# Designing a helical minibinder for an Sm domain-containing protein

The target is an Sm domain-containing protein, or one domain of it: MSVAERRFISEVSALIDTVVTVITTDDKTYTGTLVGVNPENLNVIISDAKDSNSNFFPKVVINGSTIARILSTQKAFDLRGLAERLERVFPRMVKLYEKEGFIWVMDRVKVTEKGVVEGSGPAAERVQRIYTQFLREMQEKQQTQ

The starting binder has 76 residues: SGLLELLQFLTAQYRKNMGILAKALRRIRAAIRATGDGARTARLEREAAEVEEYMRRLRRAYNRKATFARMAMALQ

Structure prediction before any mutation:
Amino acid sequence: MSVAERRFISEVSALIDTVVTVITTDDKTYTGTLVGVNPENLNVIISDAKDSNSNFFPKVVINGSTIARILSTQKAFDLRGLAERLERVFPRMVKLYEKEGFIWVMDRVKVTEKGVVEGSGPAAERVQRIYTQFLREMQEKQQTQ
Amino acid sequence: SGLLELLQFLTAQYRKNMGILAKALRRIRAAIRATGDGARTARLEREAAEVEEYMRRLRRAYNRKATFARMAMALQ
């Protein structure tokens, strides 16, 4: 497999489990969570999908031959908000790299929108608990508004 | 192959995250056993449930990405 083909598969993998908008060749749109991709034909499965007319579908399977574009429309994770929460627990030990999309805590625990991705031990466990609570609070805000 | 490397990376990250979460959950459960305060117990039980729900979400995300990677490998 070429470097370009590996990069393509890696980028598609990064879209899985994120919110996307699929635009079909007949100009219909479906927005929801990308839960599956068949790499042979690019058939996709979207969960909790909403079309351009605001109709809701728990699942939509879209034939790859009818796809014109797939857009990443995932809402930005409030990484700055998480960093502020972490700063209260780890004063002066939190470094936010907002452009790069991660936070360092104690220069040894790396946190992203996916949670703790580097680090171990009690500090990493404590950071992961804070992240999980923050994620739940963000979901509550979305449900009430 | 590069696809195998992708799958190995996804699996390693998944296992690492689940390990951290399992340890965090164990600490929460130990605190529940140690407390005699009903309000604190209720708060800790809710936190444990949040960790467990996140672990389920992480497993689903991993399974979705791993399935895609394995299907892509089968095309080579």

The site has two parts. One combines the target's N-terminal helix, including Ile9 and Ser13, with nearby strands and loops carrying Ile16, Asp17, Val35 and Pro39. The other runs from the loop around Val116 into a helix bearing Glu125, Arg129 and Arg136. The binder lays two helices across these surfaces.

Every structure and outcome here is computed, so a change in binding is a prediction and not a measurement. Each variant is made from the running best and compared with it.

## The N-terminal tip and the faces of both helices

What happens when binder Leu3 is mutated to Ile?

The modelled interaction gets stronger, and this variant becomes the running best. At the tip of the first helix, either side chain rests against target Met1 and Ile9. Isoleucine branches closer to the backbone and may fit differently, but the unchanged contacts do not explain the gain.

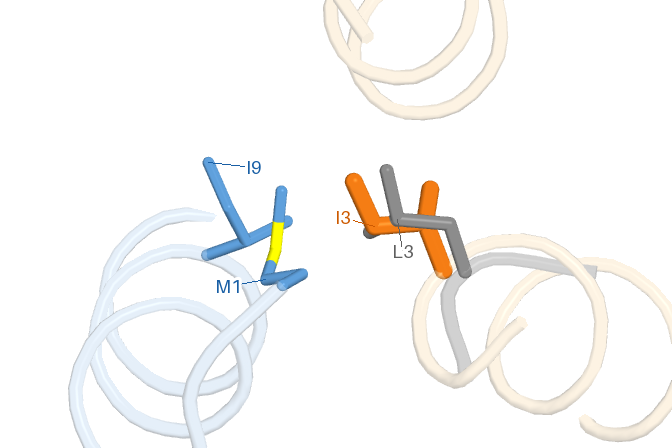
Binder Leu3 to Ile beside target Met1 and Ile9, with the old side chain gray, the new one orange and target residues blue. Only one of the repeated predictions is pictured each time, with dashes for its possible hydrogen bonds; some don't hold up in repeat predictions, and the text doesn't count them.

How does the binder fare with Gln13 to Phe and Tyr54 to Phe together?

It is a far poorer predicted binder, and neither mutation is kept. In the running best, Gln13 on the first helix grazes target Val117. Tyr54 on the second lies against target Tyr131, Thr132 and Leu135 and hydrogen-bonds to the backbone of Lys114. The variant cannot be placed reliably. Losing the tyrosine hydroxyl could matter, as could adding a ring at position 13, but the effects cannot be separated.

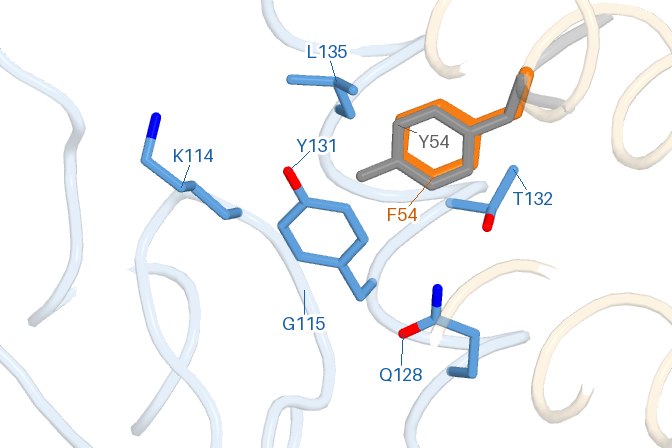
Binder Tyr54 to Phe, overlaid on the earlier pose near target Lys114, Tyr131, Thr132 and Leu135.

What follows from Glu47 to Ala with Lys65 to Phe, on the binder's second helix?

The variant scores far below the running best and is dropped. Binder Glu47 ordinarily forms a salt bridge with target Arg129, while Lys65 touches target Ile16 and hydrogen-bonds to the backbone of Ser13 and Ile16. No dependable arrangement emerges after the change. Neither new side chain can make those polar bonds, so either loss may be responsible.

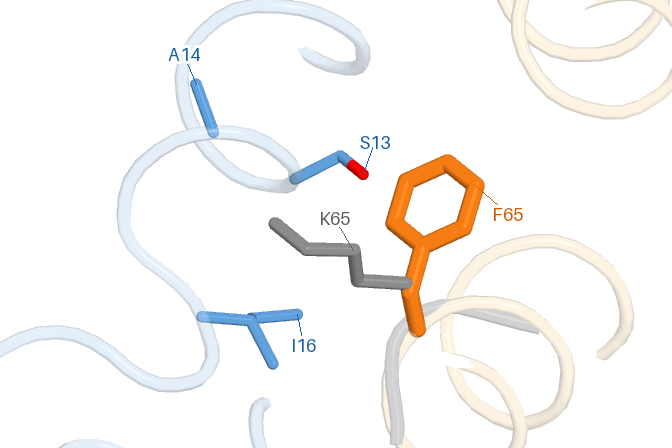
Binder Lys65 to Phe, overlaid on the earlier pose near target Ser13, Ala14 and Ile16.

On the first helix, what does binder Arg27 to Met do?

It is expected to reduce affinity sharply, so Arg27 stays. The arginine leans on target Pro122 and forms a salt bridge with Glu125. Methionine still reaches Glu125, but has no charge to offer and loses the proline contact. This suggests that a long side chain is not enough beside that acidic residue.

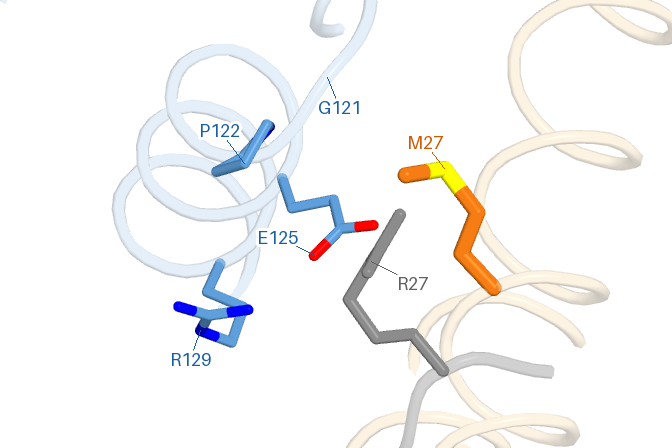
Binder Arg27 to Met with target Pro122, Glu125 and Arg129.

Suppose binder Ile20 goes to Met and Ala72 to Gln. What is the result?

By the model, this variant is much less likely to bind, and it is set aside. Ile20, on the first helix, nestles among target Val116, Glu125 and Gln128, and Ala72, on the second, meets target Ile9 and Pro39. Flexible methionine may fit less snugly, or the larger, polar glutamine may crowd a nonpolar spot. With no trustworthy structure for the variant, both ideas remain guesses.

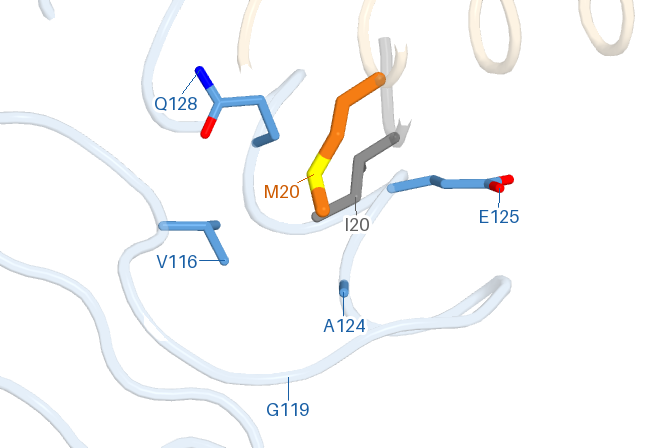
Binder Ile20 to Met among target Val116, Ala124, Glu125 and Gln128.

## The second helix beside target Ser13, Asp17 and Pro39

What is the effect of binder Ala61 to Asn?

The modelled interaction gets much weaker, and alanine is retained. Asparagine keeps the contact with target Asp17 and even adds a hydrogen bond to it. One helical turn away, however, binder Lys65 loses its bonds to the backbone of target Ser13 and Ile16. The larger residue seems to make a new bond at the expense of more valuable ones.

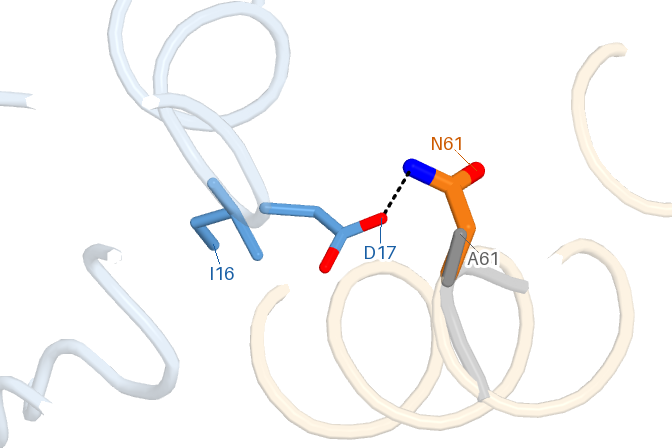
Binder Ala61 to Asn next to target Ile16 and Asp17.

How does binder Ala69 to Ile compare?

It scores above the running best and replaces it, so Ile69 joins Ile3. Alanine has no consistent partner here, whereas isoleucine reaches target Ser13. Elsewhere, binder Leu6 gains contact with target Ser10, while Ile3 leaves target Ile9 and Arg57 loses its hydrogen bond to target Gln139. Filling space along the target's N-terminal helix plausibly outweighs those losses.

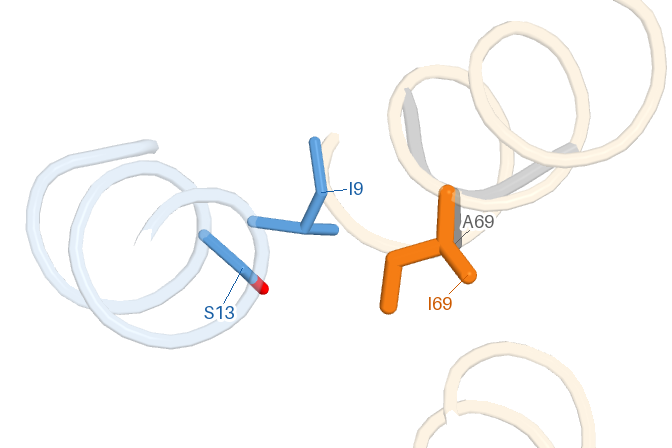
Binder Ala69 to Ile alongside target Ile9 and Ser13.

What about the neighboring binder mutation, Phe68 to Ala?

Predicted binding falls steeply, and the mutation is rejected. The phenyl ring sits in a largely hydrophobic patch formed by target Ile9, Val12, Ser13, Ile16, Val37 and Pro39. Alanine makes no lasting contact, and the binder adopts a different pose. The ring therefore appears to anchor the arrangement.

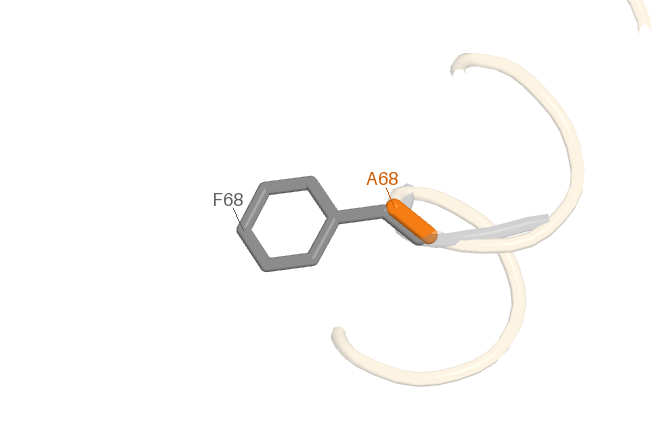
Binder Phe68 to Ala, with the old binder overlaid on the new pose.

One turn further along, does binder Met71 to Gly change the prediction?

Hardly: the variant scores about level with the running best, which keeps Met71. Methionine covers target Asn38 and Pro39, while glycine only brushes Pro39. Binder Arg57 regains its hydrogen bond to target Gln139, and Tyr54 loses its bond to the target's Lys114 backbone. The methionine contacts apparently add little, or the other shifts compensate.

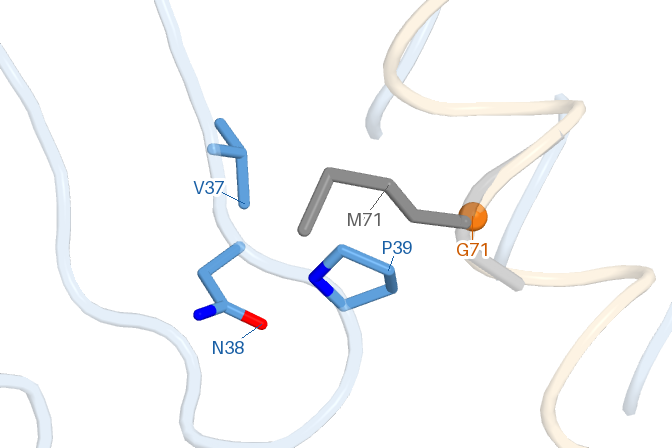
Binder Met71 to Gly by target Val37, Asn38 and Pro39.

## Around the target's N-terminal helix and strands

What comes of mutating binder Gly2 to Gln?

Expected affinity is essentially unchanged, and Gly2 remains. Either residue hydrogen-bonds to target Arg6 through its own backbone, which needs no side chain. Glutamine also lies against that arginine, but the added contact at the binder's tip brings no evident benefit.

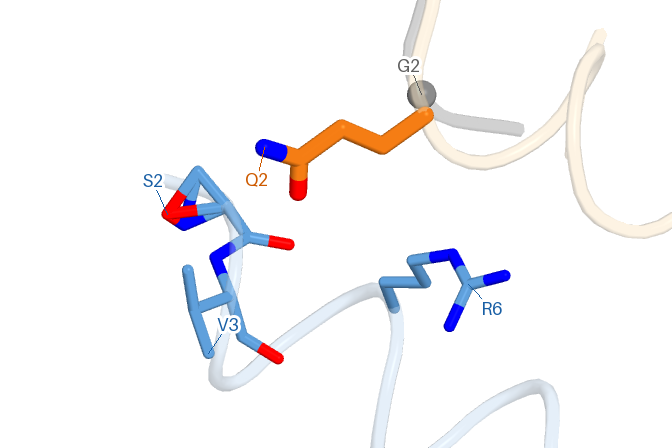
Binder Gly2 to Gln near target Ser2, Val3 and Arg6.

How does the interface respond to binder Arg64 to Phe?

The modelled interaction weakens, so the running best stands. Both side chains contact target Val35, but only arginine forms a salt bridge with Asp17. Further off, binder Glu50 parts from target Arg136, and Tyr54 loses its bond to the target's Lys114 backbone. The missing charge pair is the simplest explanation, though the distant changes may contribute.

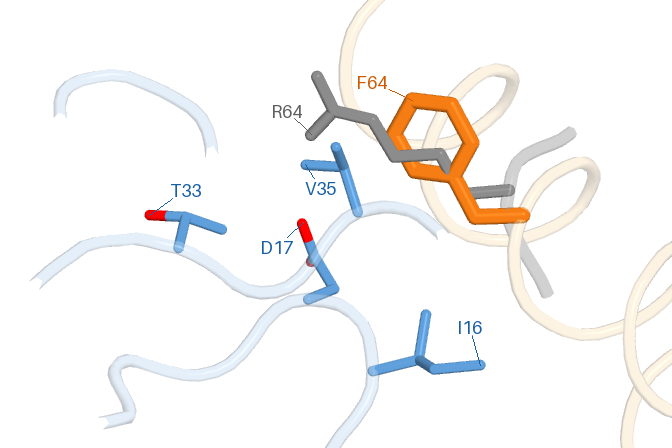
Binder Arg64 to Phe with target Ile16, Asp17, Thr33 and Val35.

Where does binder Phe68 to Leu rank?

It scores far below the running best, and Phe68 is kept. The ring spans the patch from target Ile9 and Val12 across to Val37 and Pro39, whereas the leucine variant has no reliable placement. Taken with the alanine result, this suggests that being hydrophobic is insufficient, and that the ring's size and flat shape matter.

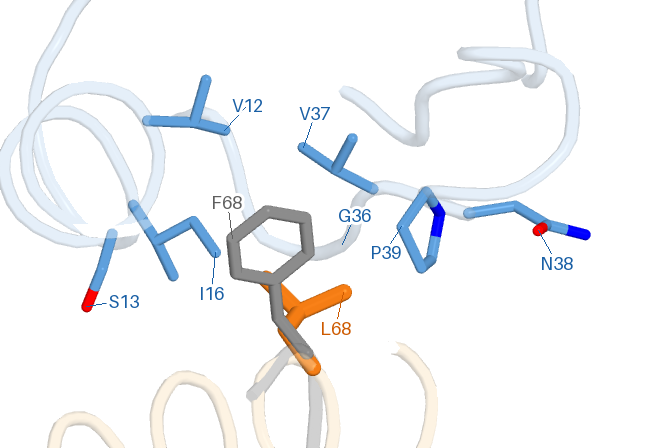
Binder Phe68 to Leu, overlaid on the earlier pose among target Val12, Ile16, Val37 and Pro39.

## Along both target helices and beside Asp17

What happens when binder Ile3 to Leu is combined with Leu21 to Asn?

The variant is about as likely to bind, by the model, and is not carried forward. Leu3 touches target Arg6 and Ile9 as well as Met1. Asn21, on the first helix, preserves the contact with target Gln128 and adds a hydrogen bond to it. Binder Asn17 gains a bond to the target's Lys114 backbone, and Arg27 settles against target Glu125 as Ile20 leaves it. Since Ile3 earlier scores above Leu3, the mutations may offset each other, but Asn21 is not tested alone.

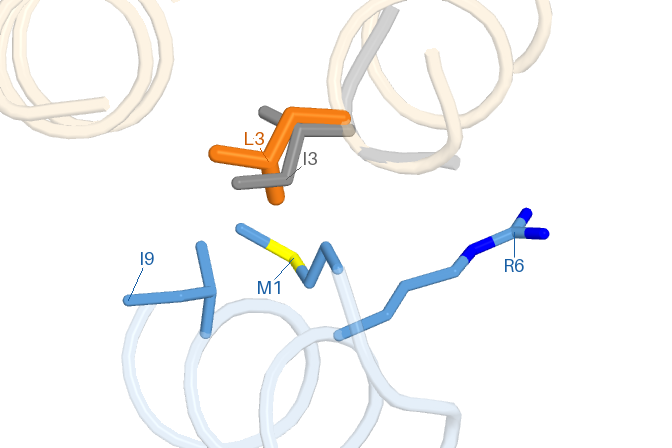
Binder Ile3 to Leu beside target Met1, Arg6 and Ile9.

What do binder Ile20 to Leu and Tyr54 to Asp do together?

They are expected to enhance affinity, and both enter the running best. Leu20 keeps the contacts with target Val116, Glu125 and Gln128 and adds Ala124. Asp54 gives up target Tyr131, Leu135 and the Lys114 backbone bond, but stays against Thr132, hydrogen-bonds to it and forms a salt bridge with Arg136.

Along the target loop, binder Gln13 now meets Lys114 and bonds to the Val116 backbone, while binder Lys16 shifts its backbone partner from Val117 to Gly119. Binder Ile28 loses contact with target Arg129. A closer fit at position 20 and charge pairing at position 54 are both plausible causes, and neither can be credited alone.

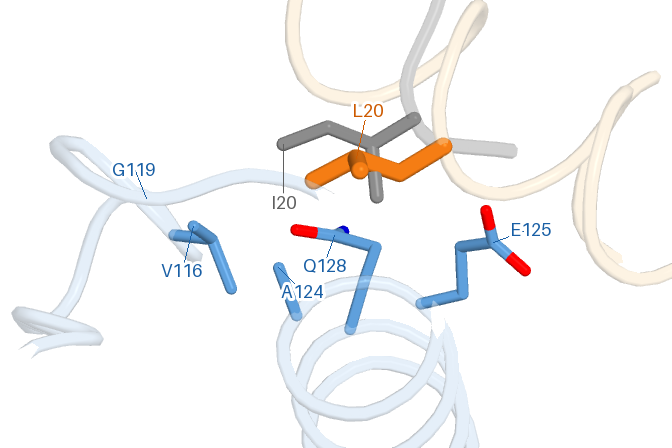
Binder Ile20 to Leu among target Val116, Ala124, Glu125 and Gln128.

How does binder Lys65 to Met fare?

It gives a much poorer predicted binder and is discarded. Lysine lies along target Ile16 and donates hydrogen bonds to the backbone of Ser13 and Ile16. Methionine has a similar shape but no amino group, and the variant's position on the target is uncertain. Those bonds probably matter, which also fits the earlier variants containing Phe65 or Asn61.

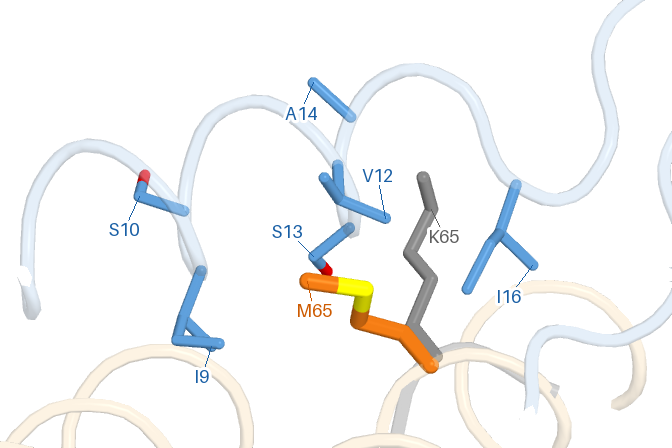
Binder Lys65 to Met, overlaid on the earlier pose near target Ser13, Ala14 and Ile16.

What is predicted for binder Arg64 to Tyr?

Binding becomes less likely, by the model, and Arg64 stays. Tyrosine touches target Ile16 and Val35 but forfeits the salt bridge to Asp17. Binder Lys65 also loses its bonds to the target backbone, although binder Lys16 gains contacts with target Val116, Val117 and Glu118. As with phenylalanine, a ring seems a poor substitute for positive charge here.

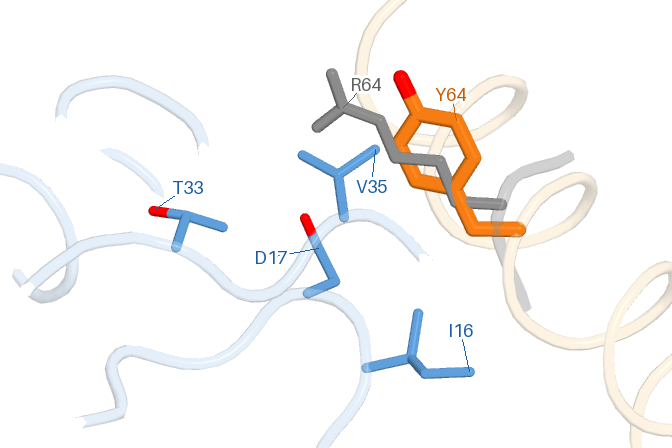
Binder Arg64 to Tyr with target Ile16, Asp17, Thr33 and Val35.

## The whole interface

The best design carries Leu3 to Ile, Ile20 to Leu, Tyr54 to Asp and Ala69 to Ile. It is a far better predicted binder than the start, and its interface is modelled with confidence.

Its sequence is: SGILELLQFLTAQYRKNMGLLAKALRRIRAAIRATGDGARTARLEREAAEVEEDMRRLRRAYNRKATFIRMAMALQ

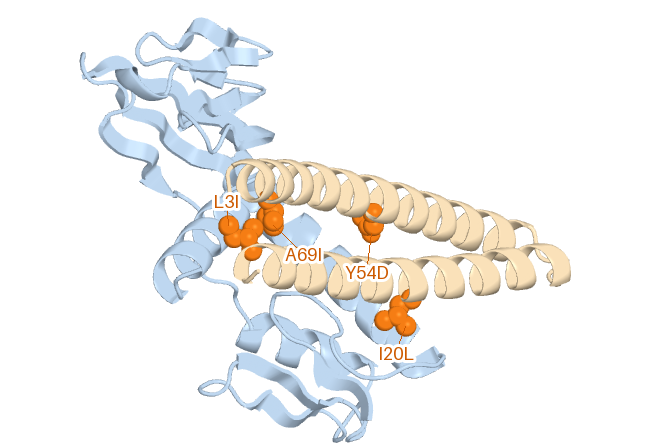
The final complex, with the target pale blue, the binder pale orange and side chains that differ from the start as orange spheres.

On the target's N-terminal side, the predictions favor an aromatic anchor at binder Phe68, supported by Lys65 bonding to the target backbone and Arg64 pairing with target Asp17. They prefer a small alanine at binder position 61 and branched, hydrophobic isoleucine at positions 3 and 69. On the other side, they favor binder Arg27 opposite target Glu125, along with the combination of nonpolar Leu20 near target Val116 and acidic Asp54 near target Arg136.

Binder positions 2 and 71 tolerate the mutations tried. What the predictions disfavor is shrinking Phe68, removing the positive charge at positions 27, 64 or 65, and adding a contact that disturbs the hydrogen bonds of Lys65.